An arginine on a helix of the target, a peptidylprolyl isomerase, hydrogen-bonds to the backbone of a nanobody's CDR1 loop. Around it, the site mixes charged side chains with aromatic and aliphatic surface.

Target: MSLQIEVTQKGNGDREAKAGDNVSVHYRGALASNGEKFDASHDRSKPLAFKLGAGQAIQGWDQGISGMVVGEKRKLTIPPSLGYGNQKVGPIPAGSILGTNQTVIPV

Starting nanobody: QVQLVEYGGGSVQAGGYLRLSCVASGSVFRILLMGWYRQAPGKERELVASILTSGLTDYADSVKGRFTISRDNAKNTVYLQMNSLKPEDTAVYYCAAVYFLDVGETYWGQGTQVTVSS

The two are predicted to dock like this:
């Protein structure tokens, strides 16, 4: 399967996130198989900042967050090849499909 | 990068208990997984328990029901409560961390000795 992108809320303005930008996101990640949350910005008490397109995020994020504007919300369904692959990450099973919901916020 | 410092190791009689803690500092913002591994002399390092930022846990079969991992995200600290200790739990216990962005790299503490006497 390929990366699936669903825009669930329109953003504001006209500046799209692109490779090389520093972005800040609020997000929630859950396993597609059973809906269990594996990570969220709420559990970290702040948004996650990273450089888009620089391999600082899983590939599904580098691809799926590209083009977002501030305030836009997207649901991503991320195949293992664009997530953690066939590598177990603690309670995250090898070969997991990841579901993430995120919004870009002002830096 | 991230620095991990373990606390709480020591010597205890079989059937006793110890509580380990590990404090992360530095680039803690990106840590997804924290956990404990152990290595006995002449053996390979093995997983004991791990916990995601969400609170989901994973345990080795040999410690299930006896050990409990927990995590305080605000303090960047992971704990291991070790109950009903056995001589075969004797090992150096290492704190470990994995960033959510690069799971190919594990960061390690220097280890703390746990010795369980019969």
């Amino acid at each position: 399967m390929s990366l699936q992108i669903e825009v669930t809320q329109k953003g504001n303005g006209d500046r799209e996130a692109k490779a090389g930008d520093n972005v800040s996101v609020h997000y929630r990640g859950a396993l597609a198989s059973n809906g269990e949350k594996f990570d969220a910005s709420h559990d970290r008490s702040k948004p996650l900042a990273f450089k888009l397109g620089a391999g600082q995020a899983i590939q599904g994020w580098d691809q799926g967050i590209s083009g977002m504007v501030v305030g836009e919300k997207r649901k991503l369904t991320i195949p293992p090849s664009l997530g953690y692959g066939n590598q177990k990450v603690g309670p995250i099973p090898a070969g997991s499909i990841l579901g993430t919901n995120q919004t870009v916020i002002p830096v | 990068q991230v620095q991990l410092v373990e606390y709480g190791g020591g010597s205890v009689q079989a059937g006793g208990y110890l509580r380990l803690s590990c404090v992360a500092s530095g680039s803690v913002f990106r840590i997804l997984l924290m956990g404990w591994y152990r290595q006995a002399p002449g053996k390979e390092r093995e997983l004991v328990a791990s916990i995601l930022t969400s609170g989901l846990t994973d345990y080795a079969d040999s410690v299930k029901g006896r050990f409990t991992i927990s995590r305080d995200n605000a303090k960047n600290t992971v704990y291991l409560q070790m109950n009903s200790l056995k001589p075969e739990d004797t090992a150096v216990y290492y704190c470990a961390a994995v960033y959510f962005l690069d799971v190919g790299e594990t960061y390690w503490g220097q280890g703390t000795q746990v010795t369980v006497s019969s």

Every structure and every verdict on binding here comes from computation, not experiment. Numbering runs sequentially along each chain, without an antibody scheme. Each variant changes the binder and is compared with the reference, the best design so far.

What does T53R do in CDR2?

Result: It is predicted to bind far worse. Binder T53 hydrogen-bonds to target D39. Arginine gives up that bond and lies against target R44, where like charges probably repel. Hydrogen bonds from binder S54 and N73 to the backbone of target F38 and D43, respectively, also disappear.

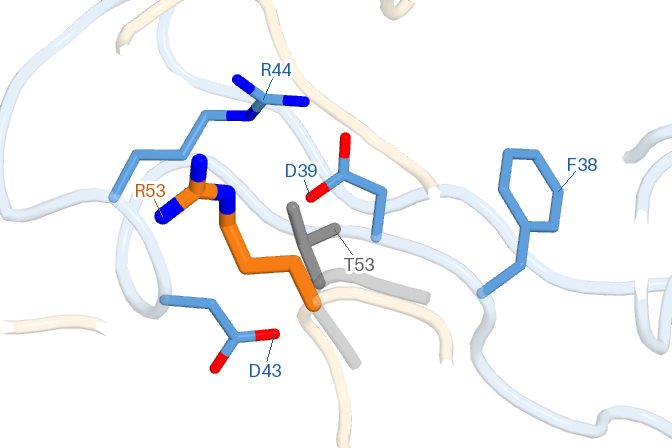
T53R is shown with the old side chain gray, the new one orange, and target F38, D39, D43 and R44 blue. These views use one predicted model apiece and draw its polar contacts as dashes; the text follows the consensus of the predictions, so the two can differ.

How does F29D fare in CDR1?

Result: Computed binding goes up, and this variant becomes the reference. Phenylalanine rests against target K46 and L48, whereas aspartate forms a salt bridge with K46 and keeps the backbone hydrogen bond to target R44. Pairing with the lysine's charge seems worth more than the lost packing.

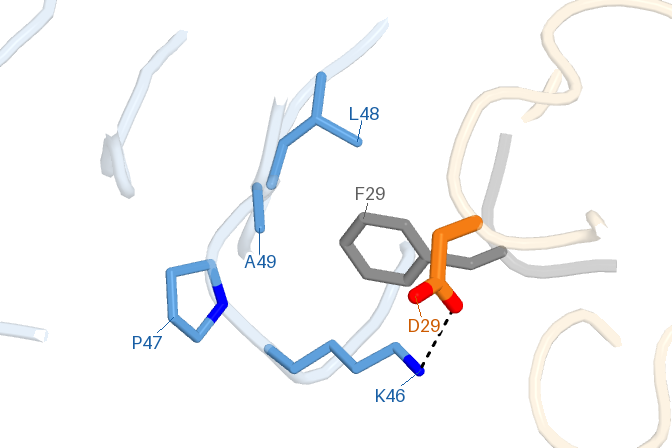
F29D is shown with target K46, P47, L48 and A49.

What about D29N+R30H, also in CDR1?

Result: The pair is predicted to be harmful. Neutral asparagine keeps the backbone bond to target R44 but loses the salt bridge to K46. Binder R30 touches target F50 and hydrogen-bonds to Q56, while the shorter histidine meets only target L48. Either loss could be responsible.

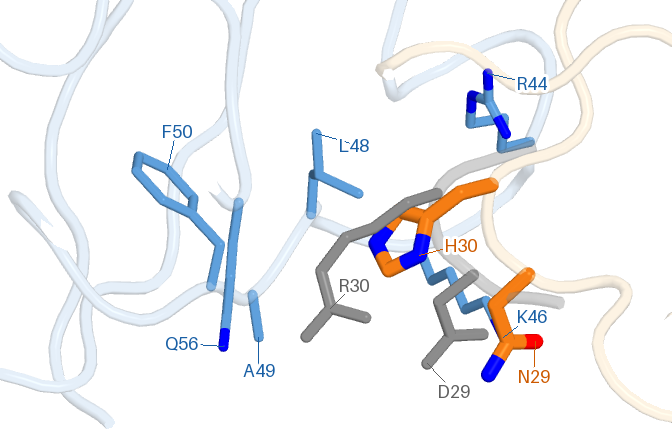
D29N+R30H is shown with target R44, K46, L48, F50 and Q56.

What happens with T53E in CDR2?

Result: A far weaker binder is expected. The model cannot place this variant reliably, so its contacts are unknown. Threonine's hydrogen-bond partner is target D39, and a longer, negative side chain would plausibly crowd and repel that aspartate.

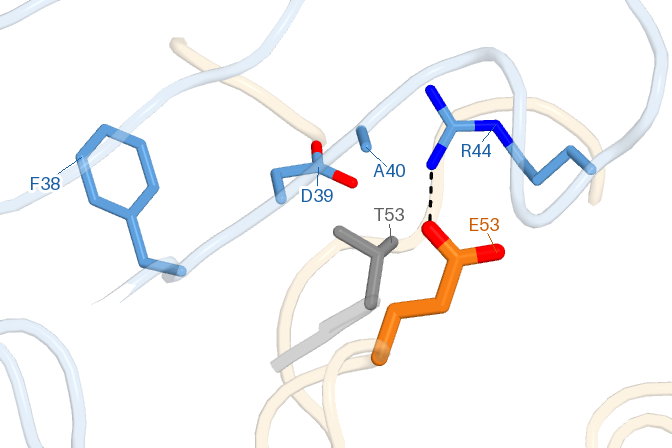
T53E is shown with target F38, D39, A40 and R44.

And S54K, one position along?

Result: Computed binding goes down sharply. Binder S54 nestles against target K37 and F38 and hydrogen-bonds to their backbone. No dependable structure emerges for lysine, which may be too long for a spot so close to the target's main chain.

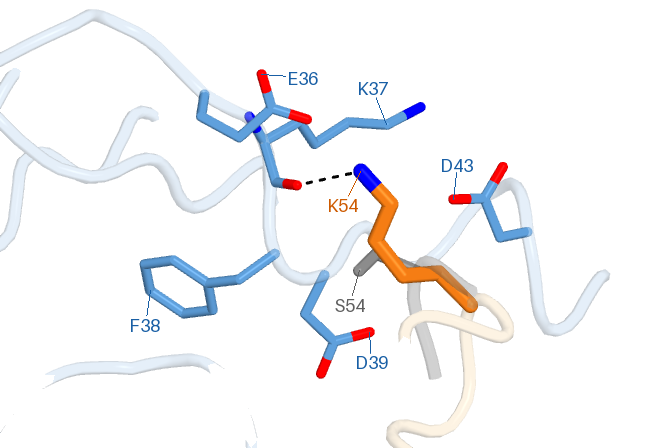
S54K is shown with target E36, K37, F38 and D39.

How does L52A play out in CDR2?

Result: This change is predicted to be very harmful. Leucine spans a hydrophobic patch made of target F38, P91 and I92, of which alanine reaches only F38. Binder L33 picks up target P91 and binder T53 picks up R44, while binder R30 loses its hydrogen bond to Q56. The patch appears to need the larger side chain.

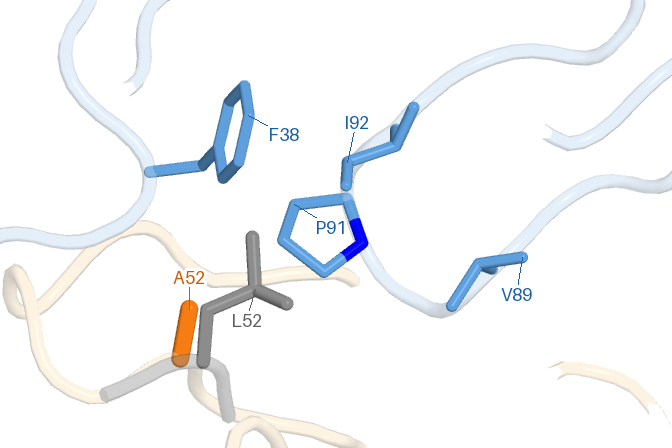
L52A is shown with target F38, V89, P91 and I92.

What does L101A do in CDR3?

Result: It is predicted to bind better and is carried forward. Leucine lies against target G55 and Q56, and alanine against Q56 and A57. Binder V103 gains a backbone hydrogen bond to target Q87, and binder T53 comes into contact with target R44. The smaller residue may let CDR3 settle more snugly.

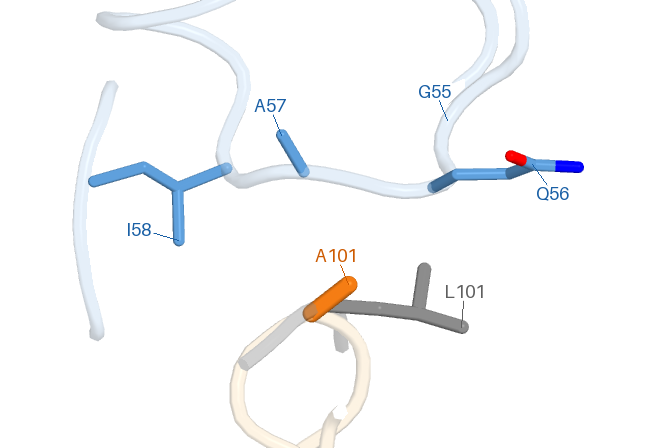
L101A is shown with target G55, Q56, A57 and I58.

What follows from I31Y in CDR1?

Result: Computed binding goes down. Either residue hydrogen-bonds to target R44 through its backbone, and the ring adds no contact. Meanwhile, binder R30 loses target F50 and its hydrogen bond to Q56, and binder T53 parts from R44. The cost looks indirect, perhaps from the bulkier residue shifting the loop.

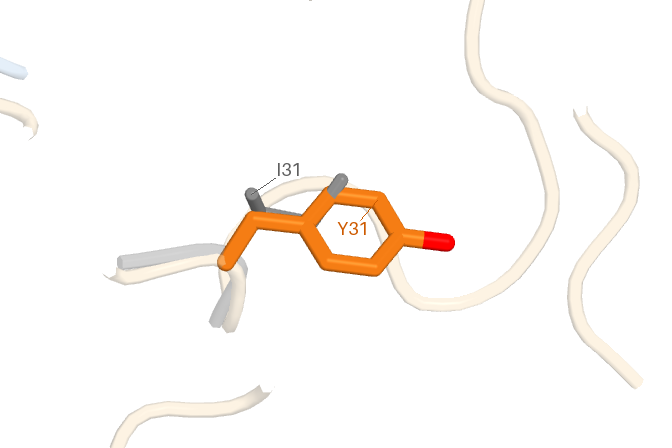
I31Y is shown with no target residue near enough to draw.

How about R30F+L32M in the same loop?

Result: The variant is expected to be a much weaker binder. Phenylalanine touches target L48, F50 and Q56 but cannot supply arginine's hydrogen bonds to Q56 and the A49 backbone. Methionine keeps leucine's contact with target Y84 while trading D39 for F38 and I92, and binder F100 gains target I58. The added packing may not repay the lost polar bonds, though neither change is tested alone.

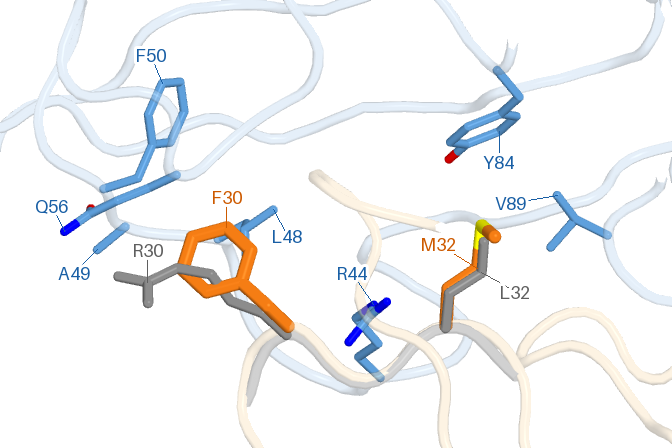
R30F+L32M is shown with target L48, A49, F50, Q56 and Y84.

What comes of Y99N+F100L in CDR3?

Result: The pair is predicted to be helpful and joins the reference. Binder position 99 has no lasting target contact before or after. Binder F100 touches target L48, A57 and W61 and makes a backbone hydrogen bond to Y84, whereas leucine retains only A57. Binder R30 and T53 also lose touch with target F50 and R44, respectively. These contacts do not explain the gain, and neither change can claim it alone.

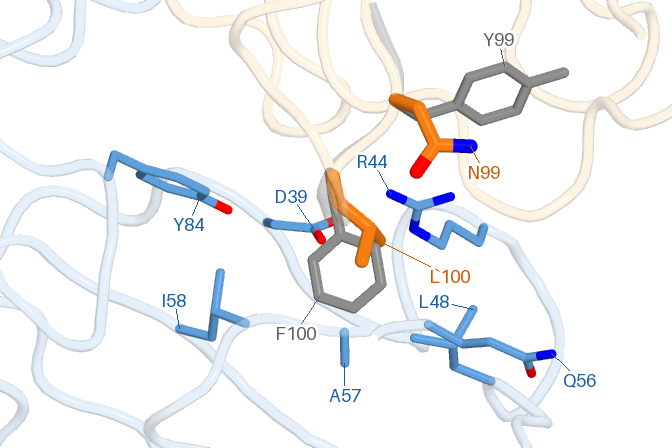
Y99N+F100L is shown with target L48, Q56, A57, I58 and Y84.

What does I31D+V103Y do across CDR1 and CDR3?

Result: Computed binding goes down steeply, and no trustworthy complex emerges. In the reference, binder I31 bonds through its backbone to target R44, while binder V103 fits among target Y84, Q87 and V89. Tyrosine might overfill that space, or aspartate might unsettle CDR1, but the two effects cannot be separated.

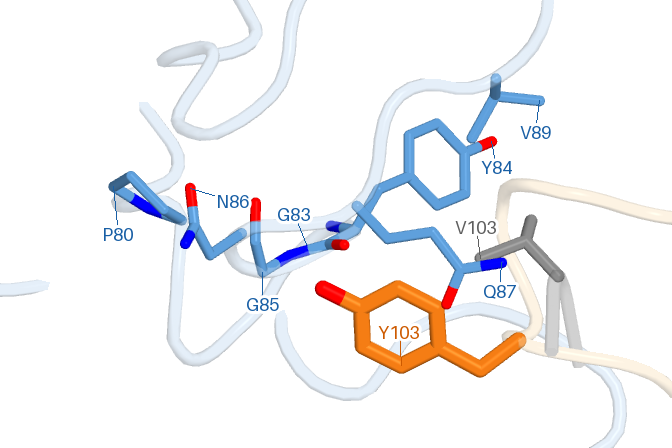
V103Y is laid onto the reference's pose, with target Y84, N86, Q87 and V89.

How does L56P fare in CDR2?

Result: It is predicted to bind worse. Leucine contacts target E36 and P91, and proline keeps only P91. Hydrogen bonds from binder T53 to target D39 and from binder S54 to the target K37 backbone vanish, as does the packing of binder V103 against target Q87. Proline's constrained backbone probably reshapes the loop.

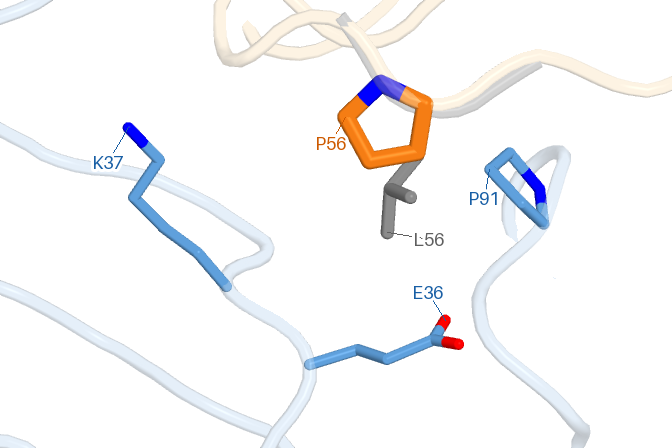
L56P is shown with target E36, K37 and P91.

And T57W, next door?

Result: The change is predicted to be harmless but no real help, so the reference stands. Threonine and tryptophan both merely graze target P91, which suggests that the extra bulk stays largely outside the interface.

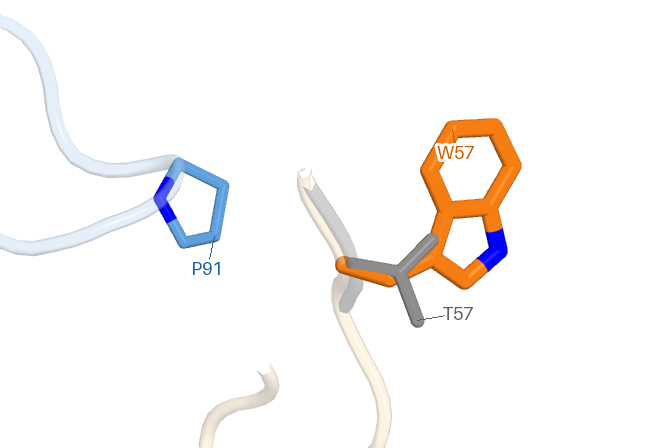
T57W is shown with target P91.

What happens with S54L in CDR2?

Result: It is predicted to bind far worse, with no reliable placement on the target. Leucine lacks serine's hydroxyl for bonding to the backbone of target K37 and F38. Since neutral leucine and charged lysine both fare badly, size or the missing hydroxyl is a likelier cause than charge.

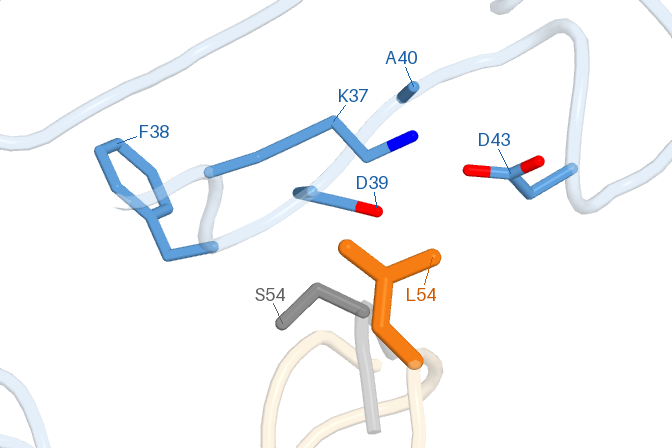
S54L is shown with target K37, F38, D39 and A40.

What about L32K in CDR1?

Result: A much weaker binder is expected. Leucine sits against target D39 and Y84. Lysine could in principle pair with that aspartate, but the model finds no convincing arrangement. Burying a charge beside the aromatic ring may cost too much.

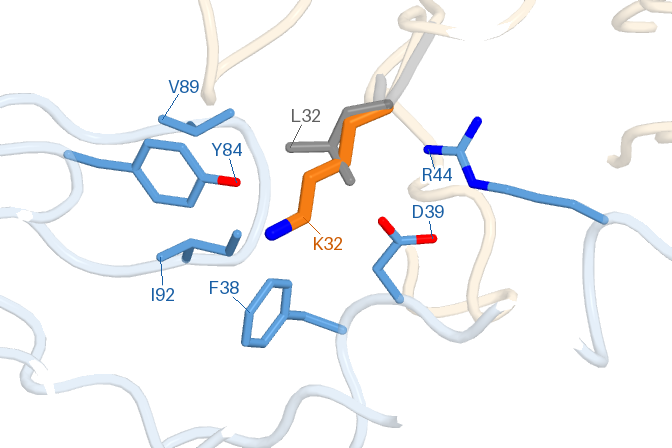
L32K is laid onto the reference's pose, with target F38, D39, R44 and Y84.

What does S54W+D58R do in CDR2?

Result: The pair is predicted to be very harmful, and its contacts cannot be assigned with confidence. Tryptophan replaces the small serine beside target K37 and F38. Arginine reverses the charge of binder D58, which forms a salt bridge with target K88 and touches G90 and P91. Crowding and repulsion are both plausible, but D58R is never tested alone.

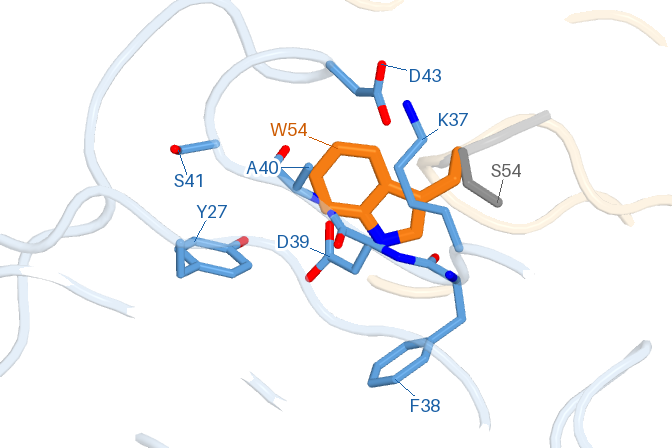
S54W is laid onto the reference's pose, with target K37, F38, D39 and D43.

The best design overall carries F29D+Y99N+F100L+L101A and is predicted to bind far better than the start, with a confidently modelled interface.

Final nanobody: QVQLVEYGGGSVQAGGYLRLSCVASGSVDRILLMGWYRQAPGKERELVASILTSGLTDYADSVKGRFTISRDNAKNTVYLQMNSLKPEDTAVYYCAAVNLADVGETYWGQGTQVTVSS

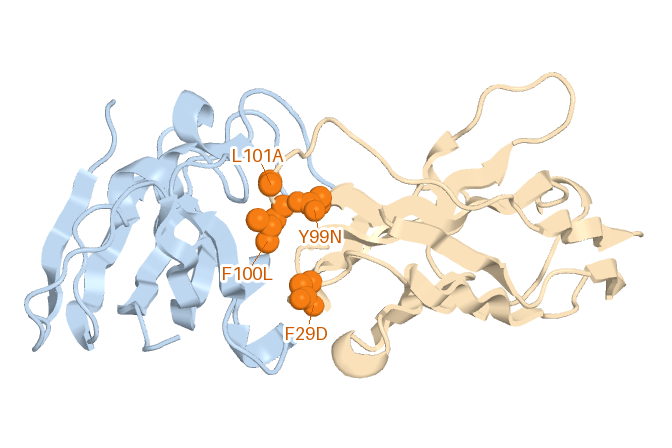
The final complex is shown with the target pale blue, the binder pale orange and the side chains that differ from the start as orange spheres.

So what does this target want from a binder? In CDR2, the predictions favor a hydrophobic L52 over target F38, P91 and I92, followed by small hydroxyl residues: T53 for target D39, and S54 for the backbone of target K37 and F38. Binder L56 and an acidic D58, facing target K88, complete that surface.

In CDR1, they favor an acid at 29 for target K46, with the binder's backbone at 29 and 31 bonding to target R44. A hydrogen-bonding R30 also looks useful, though that evidence comes from paired changes, and a nonpolar L32 suits target Y84. In CDR3, they favor a small A101 against target Q56 and A57, along with N99 and L100 taken together, while a compact V103 remains beside target Y84, Q87 and V89.

The predictions argue against large or charged residues at binder positions 53 and 54, trimming 52 to alanine, lysine at 32, tyrosine at 31 and proline at 56.